User: What surface does this 72-residue minibinder cover on its target, a rhodanese-like domain-containing protein from Cellulomonadaceae?

Target: MAVTTGTTWDIVLSNAPVSTTPRAAVSPRAAYQAALYGRAVLVDLRTARRRDRDGDLPPEVATVVVDRLELGVWLRESLASRVFLVDDDGARAGRLARGGDPRVTSVEGGFTGWLAAGLPAA

Starting binder: DREALQRAFERSEVRYNPKLGLVEAEVELPGGTVVFFVEPGYLTPIFEPPASEATEREVVAAFLEFLRRRAQ

Structure prediction before any mutation:
């Protein structure tokens, strides 16, 4: 990946934001990009039934399936520096991300938001 | 303080992903790294390691000011 220069800043300015994400959340696009470069592990909290119905997170990003009830134990044992929680629609993941562990961030809109953003799925 | 942040932002490593319409700006700070993901109408900051809410809010506000200055 090459570092770009002044032309890149023109693009940044044309994309200038009007709002920021909450501290405990990331947009689906940012989550994909961050995970692709190893900045976070995606933790899929969805049930097997929902993953069978709706699809899986793409294989190019680091993903772990964790039962929601086991998340606390998993987090205590994990060496991951940053964890992105994926549920169906972002609501439960958002509540869990606000639960006090600073490593934990939710993917806004969950897997529904991921698909709506046009991101790869398996 | 604020000028130190502006100088740090000037040294950012910036990448553009045209397929996602996403800009990634990586900034080294004394307390760690912050990565800003810039999308149309939307800014997502990720602090590594996480900082206090007050610190994160201050750094984000400074980055928004940095962008505003460059737009002029």
């Amino acid at each position: 990946m090459a570092v770009t220069t002044g032309t890149t800043w023109d693009i940044v300015l044309s994309n200038a934001p009007v709002s920021t994400t909450p501290r405990a959340a990331v947009s689906p696009r940012a989550a994909y990009q961050a995970a692709l470069y190893g900045r976070a592990v995606l933790v899929d909290l969805r049930t097997a039934r929902r993953r069978d119905r709706d699809g899986d997170l793409p294989p190019e990003v680091a993903t772990v399936v964790v039962d929601r009830l086991e998340l606390g134990v998993w987090l205590r044992e994990s060496l991951a520096s940053r964890v992105f929680l994926v549920d169906d629609d972002g609501a439960r993941a958002g509540r869990l991300a606000r639960g006090g562990d600073p490593r934990v961030t939710s993917v806004e809109g969950g897997f529904t938001g991921w698909l709506a953003a046009g991101l790869p799925a398996a | 303080d604020r000028e130190a942040l502006q100088r740090a932002f000037e040294r950012s490593e910036v990448r553009y992903n045209p397929k996602l319409g996403l800009v990634e700006a990586e900034v080294e700070l004394p307390g760690g790294t912050v990565v800003f993901f810039v999308e149309p109408g939307y800014l997502t900051p990720i602090f590594e390691p996480p900082a206090s809410e007050a610190t994160e809010r201050e750094v984000v506000a400074a980055f928004l000011e940095f962008l505003r200055r460059r737009a002029q």

Advisor: It covers the target's helix around Trp9, the loop from Ser19 to Ser27, and the stretch from Arg29 to Arg39. All structures and outcomes here are computed, with nothing measured.

User: How does combining Gly41 to Arg, Tyr42 to Ser and Ile46 to Glu affect recognition?

Advisor: Predicted recognition suffers greatly. Originally, binder Gly41 hydrogen-bonds to target Ser19, Tyr42 to target Glu108, and Ile46 rests against target Phe84. The variant cannot be placed reliably, leaving the cause unresolved.

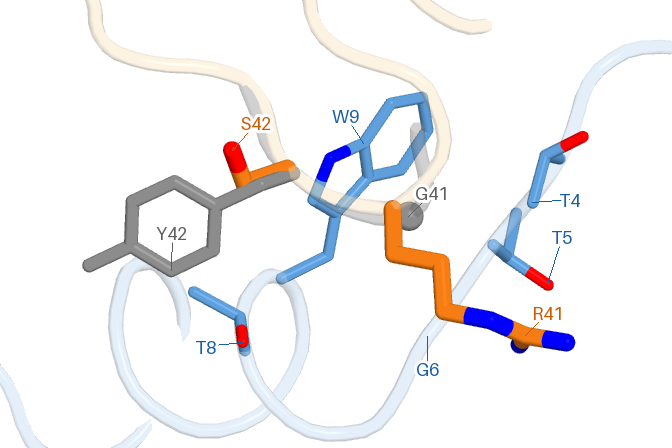
Binder Tyr42 to Ser and Gly41 to Arg with target Thr8 and Trp9, showing old side chains gray, new ones orange and target residues blue. Throughout, dashed lines are the polar contacts of just the one model drawn; the text goes by what most predictions agree on, which may be fewer bonds.

User: Can Tyr16 to Arg be regarded as beneficial?

Advisor: No, it is predicted to be detrimental. This first-strand position keeps target Ile11 and adds Thr8, but binder Glu39 stops packing against target Arg29. An aromatic ring may suit the nonpolar Ile11 better than a charge does.

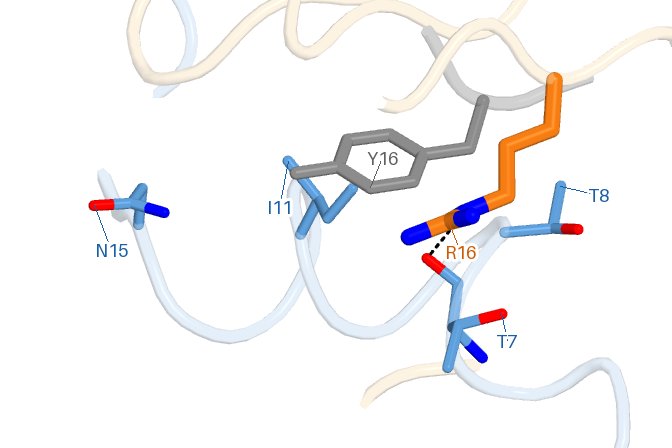
Binder Tyr16 to Arg with target Thr8 and Ile11.

User: Is Tyr42 to Leu with Leu43 to Phe a gain-of-binding variant?

Advisor: Yes, it gains predicted binding and becomes the best design so far. On the binder's fourth strand, Leu42 trades target Ser27 and Glu108 for Thr20, while Phe43 keeps its backbone bonds and reaches target Val18. Closer packing along this loop may help, though neither substitution is isolated.

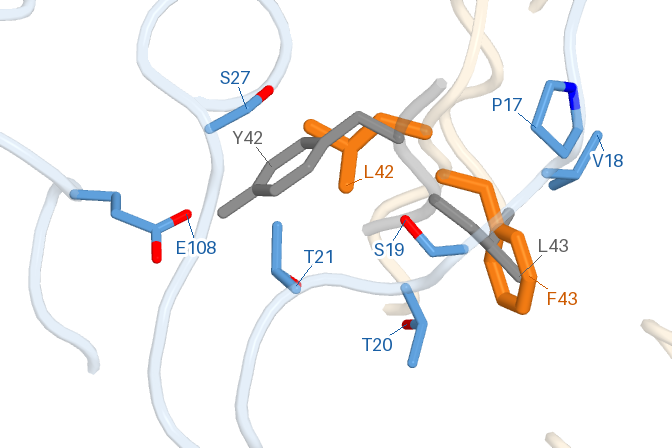
Binder Leu43 to Phe and Tyr42 to Leu with target Val18, Thr20 and Thr21.

User: Would adding Ala8 to Glu, Phe43 to Leu and Phe66 to Tyr make a stronger or weaker candidate?

Advisor: Stronger, the predictions suggest, and all three carry forward. Binder position 8 makes no lasting contact, the restored Leu43 keeps its backbone bonds to target Ser19 and Thr21, and Tyr66 only grazes target Trp9, where phenylalanine packed. Binder Gly41 gains a backbone bond to target Val18, but no single substitution can be credited.

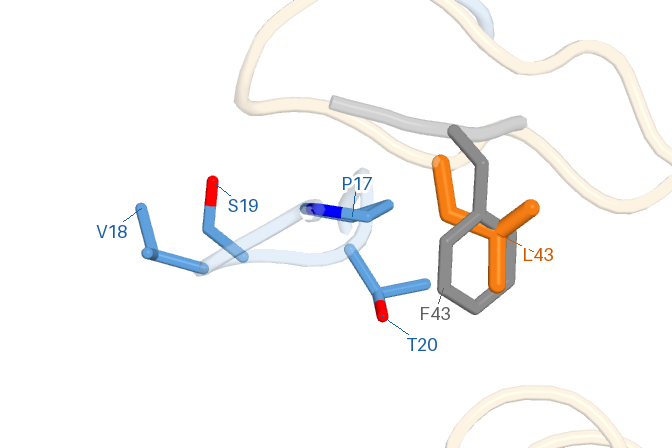
Binder Phe43 to Leu with target Val18, Ser19 and Thr20.

User: Do Val14 to Trp, Val23 to Asn and Leu42 to Gln compromise recognition?

Advisor: Yes, predicted recognition is badly compromised. Binder Trp14 still meets target Trp9, but Asn23 loses target Trp9 and Val12, and Gln42 loses target Thr20. Replacing nonpolar packing with polar amides is a plausible cost.

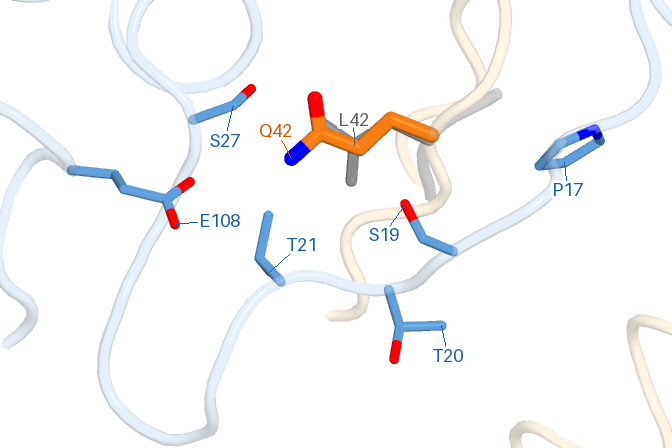
Binder Leu42 to Gln with target Thr20 and Thr21.

User: What does Leu67 to Ile do to recognition?

Advisor: Predicted recognition looks essentially the same, so leucine stays. From the binder's second helix, either side chain reaches target Trp9 and Leu13. Isoleucine misses target Pro17, apparently at little cost.

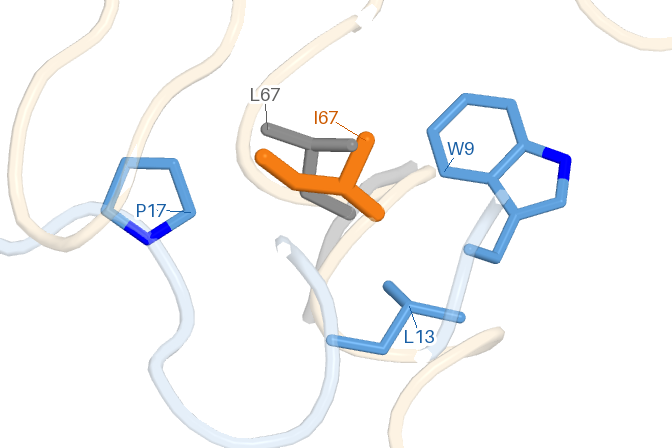
Binder Leu67 to Ile with target Trp9, Leu13 and Pro17.

User: Is Leu64 to Ser beneficial for engagement?

Advisor: No, it is predicted to be inconsequential and is not kept. This helical leucine only brushes target Pro17 and Thr20, and serine still skims Thr20, suggesting a peripheral position.

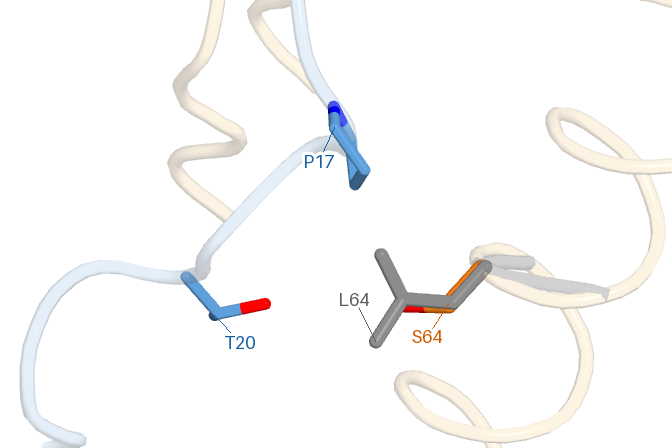
Binder Leu64 to Ser with target Pro17 and Thr20.

User: Should Glu48 to Gly with Arg70 to Val count as gaining binding?

Advisor: No, predicted binding falls sharply, with no dependable placement. The substitutions remove binder Glu48's salt bridge to target Arg39 and the long side chain lying against target Trp9 and Leu13. Either loss could matter.

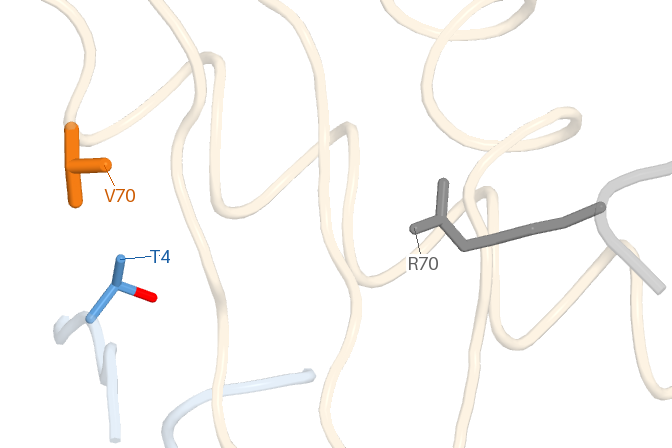
Binder Arg70 to Val with target Thr4.

User: Would Val35 to Tyr, Thr44 to His and Glu56 to Asp make a stronger or weaker candidate?

Advisor: Much weaker in the predictions, and its placement is uncertain. Beforehand, binder Val35 touches target Arg39, Thr44 hydrogen-bonds to target Ser27, and Glu56 pairs with target Arg23. The rings may crowd the interface, or the shorter acid may fall short.

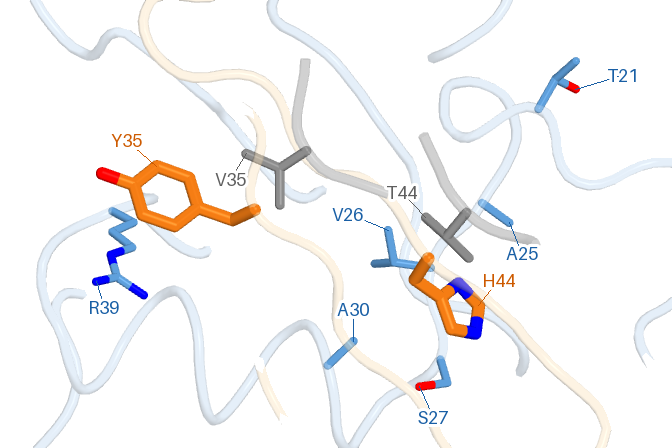
Binder Thr44 to His and Val35 to Tyr with target Ser27 and Arg39.

User: Do Glu13 to Pro, Leu20 to Pro and Gly41 to Arg compromise recognition?

Advisor: Yes, modelled recognition is severely compromised, and the binder shifts. The prolines lose contact with target Ala2 and Tyr32, while Arg41 loses glycine's backbone bonds to target Asn15, Val18 and Ser19. This binder loop may need glycine's flexibility, though the trial cannot separate the causes.

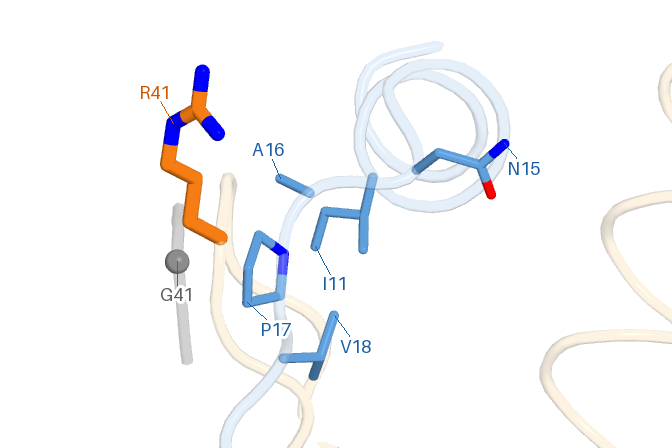
Binder Gly41 to Arg with target Asn15, Pro17 and Val18.

User: How do Leu22 to Glu and Phe47 to Tyr affect recognition?

Advisor: Predicted recognition suffers heavily, and no credible complex emerges. Binder Leu22 normally lies against target Gln33, and Phe47 bonds through its backbone to target Arg82. Both substitutions add polarity, but the contacts do not identify a cause.

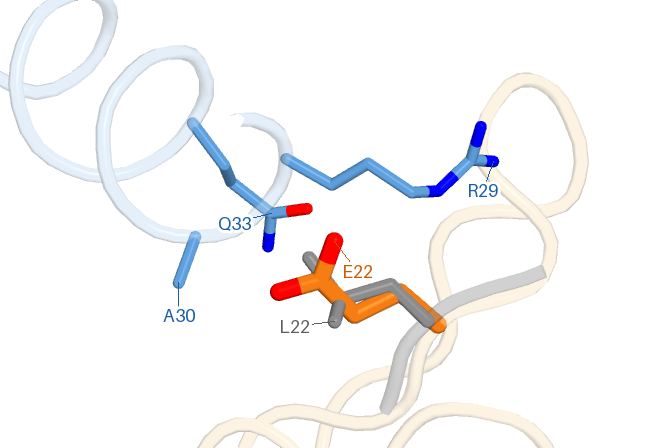
Binder Leu22 to Glu with target Arg29, Ala30 and Gln33.

User: Can Leu42 to Asp be considered beneficial?

Advisor: No, it is computed to be detrimental. Packing against target Thr20 and Thr21 gives way to a negative charge near target Glu108. Repulsion may unsettle the neighbouring binder Gly41, which loses backbone bonds to target Val18 and Ser19.

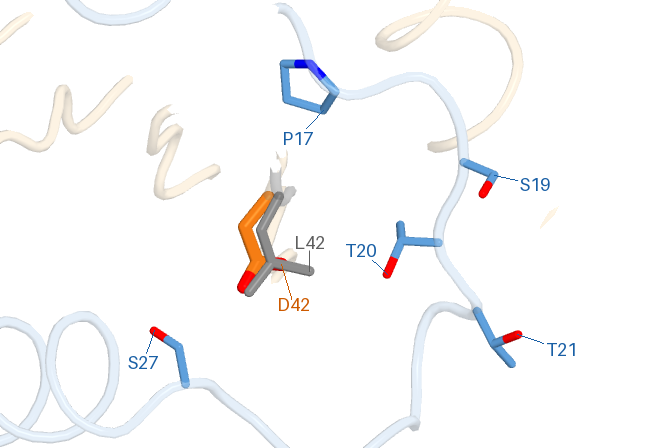
Binder Leu42 to Asp with target Ser19, Thr20 and Thr21.

User: Does Arg15 to Pro with Gly41 to Glu gain binding?

Advisor: No, it loses much of its predicted binding and has no reliable position. Beforehand, binder Arg15 contacts target Tyr37 and Gly41 pairs with the target's loop. Proline may distort the first strand, or glutamate may disturb that pairing.

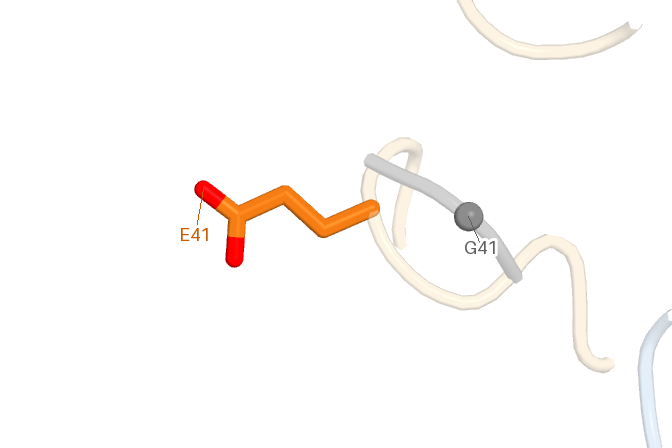
Close-up of binder Gly41 to Glu.

User: Would Pro45 to Thr be a stronger or weaker candidate?

Advisor: Stronger, by prediction, making it the best design so far. Proline rests on target Thr20, whereas threonine only grazes Thr21. Elsewhere, binder Leu20 and Leu22 gain target Gln33 and Arg29 respectively, while other contacts disappear. The contacts offer no clear explanation, but threonine generally suits a strand better than proline.

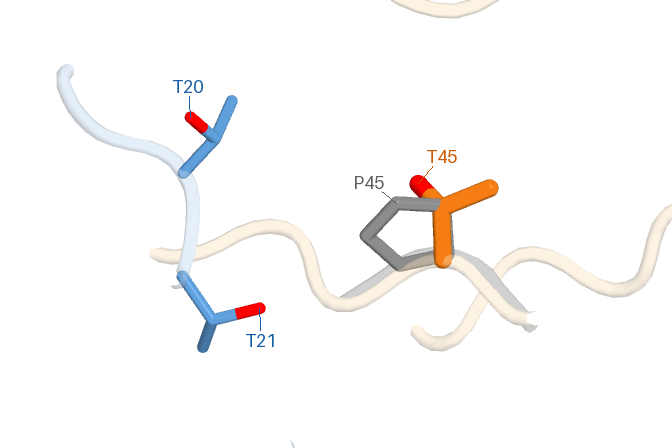
Binder Pro45 to Thr with target Thr20 and Thr21.

User: Does Thr44 to Tyr compromise recognition?

Advisor: Yes, predicted recognition is greatly compromised. Threonine fits against target Val26 and Ala30 and hydrogen-bonds to Ser27. Tyrosine loses those bonds and reaches target Arg82, Phe84 and Thr105 as the binder shifts, suggesting it is too large for the original site.

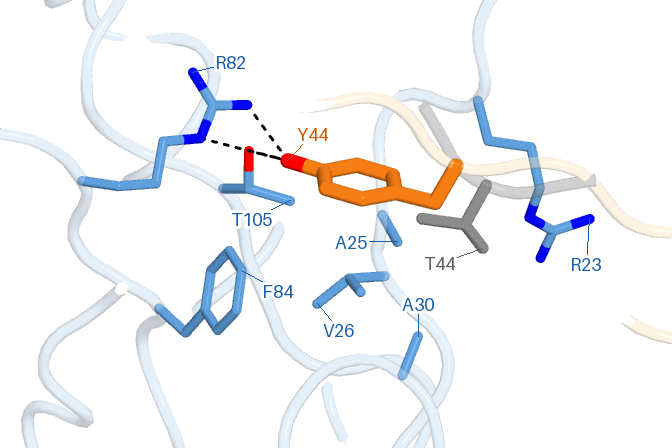
Binder Thr44 to Tyr with target Val26, Arg82, Phe84 and Thr105.

User: What is the effect of Asn17 to Leu on recognition?

Advisor: Modelled recognition suffers severely, leaving no trustworthy arrangement. This first-strand asparagine touches target Met1 and hydrogen-bonds to Gln33. Leucine's side chain is similar in size but cannot make that bond, which probably explains the loss.

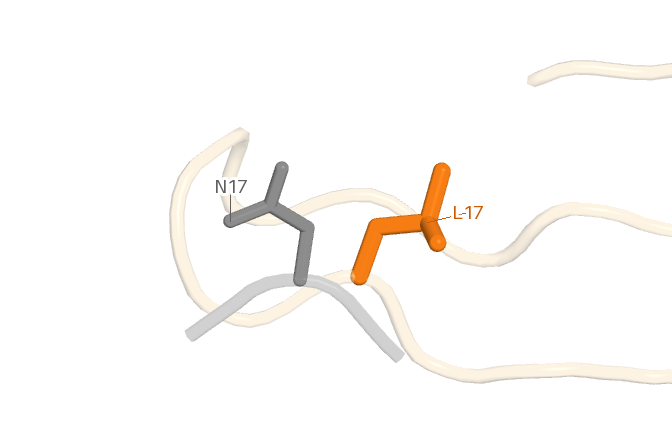
Close-up of binder Asn17 to Leu.

User: Is Glu53 to Leu with Ala71 to Tyr beneficial?

Advisor: No, the pair is predicted to be highly detrimental, with no settled placement. In the binder's second helix, Glu53 lies against target Arg23 and Ala71 scarcely reaches target Leu13. Losing an acid beside arginine or adding bulk could be responsible.

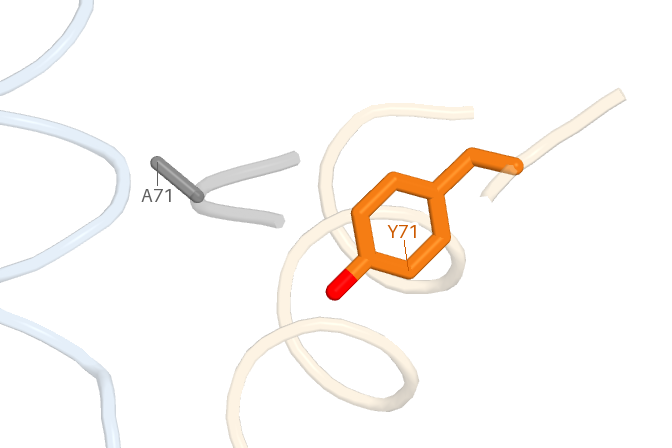
Close-up of binder Ala71 to Tyr.

User: Should Glu26 to Pro be considered a gain-of-binding variant?

Advisor: No, expected binding drops steeply, and the complex is unresolved. Proline removes a salt bridge to target Arg39 and a backbone hydrogen-bond donor in the binder's second strand, so both interface and fold may suffer.

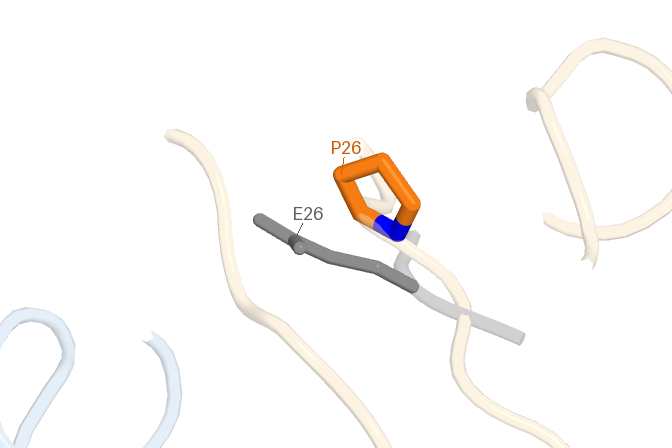
Close-up of binder Glu26 to Pro.

User: Which design is best overall, and what does this target want?

Advisor: The best carries Ala8 to Glu, Tyr42 to Leu, Pro45 to Thr and Phe66 to Tyr. It is predicted to bind far better than the start, with a confidently modelled interface.

Final binder: DREALQREFERSEVRYNPKLGLVEAEVELPGGTVVFFVEPGLLTTIFEPPASEATEREVVAAFLEYLRRRAQ

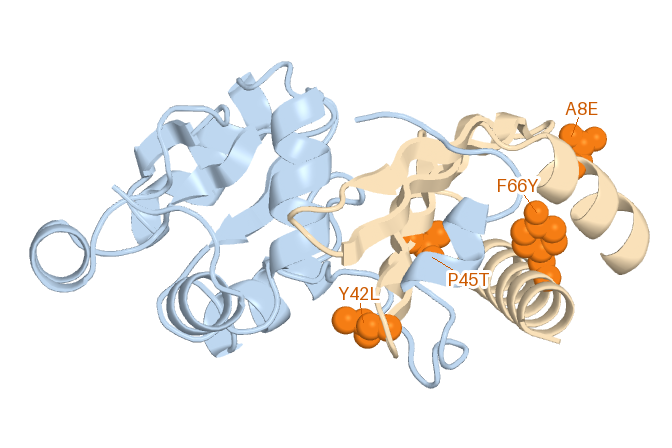
The final complex, with the target pale blue, the binder pale orange and changed side chains as orange spheres.

The predictions favor backbone pairing with target Ser19 and Thr21 through binder Gly41 and Leu43, supported by nonpolar Leu42 and strand-friendly Thr45. They favor small, polar binder Thr44 for target Ser27, and binder Asn17 for target Gln33. Against the target's Trp9 helix, the best design keeps aromatic Tyr16 and nonpolar Val23 and Leu67, with isoleucine tolerated at 67. Binder Glu24, Glu26 and Glu48 pair with target Arg39, and binder Glu56 with target Arg23.

The predictions disfavor binder arginine at 16, leucine at 17, proline at 26, an acid at 42 and bulky rings at 44. Replacing binder Gly41 also looks risky, although that evidence comes only from combined substitutions.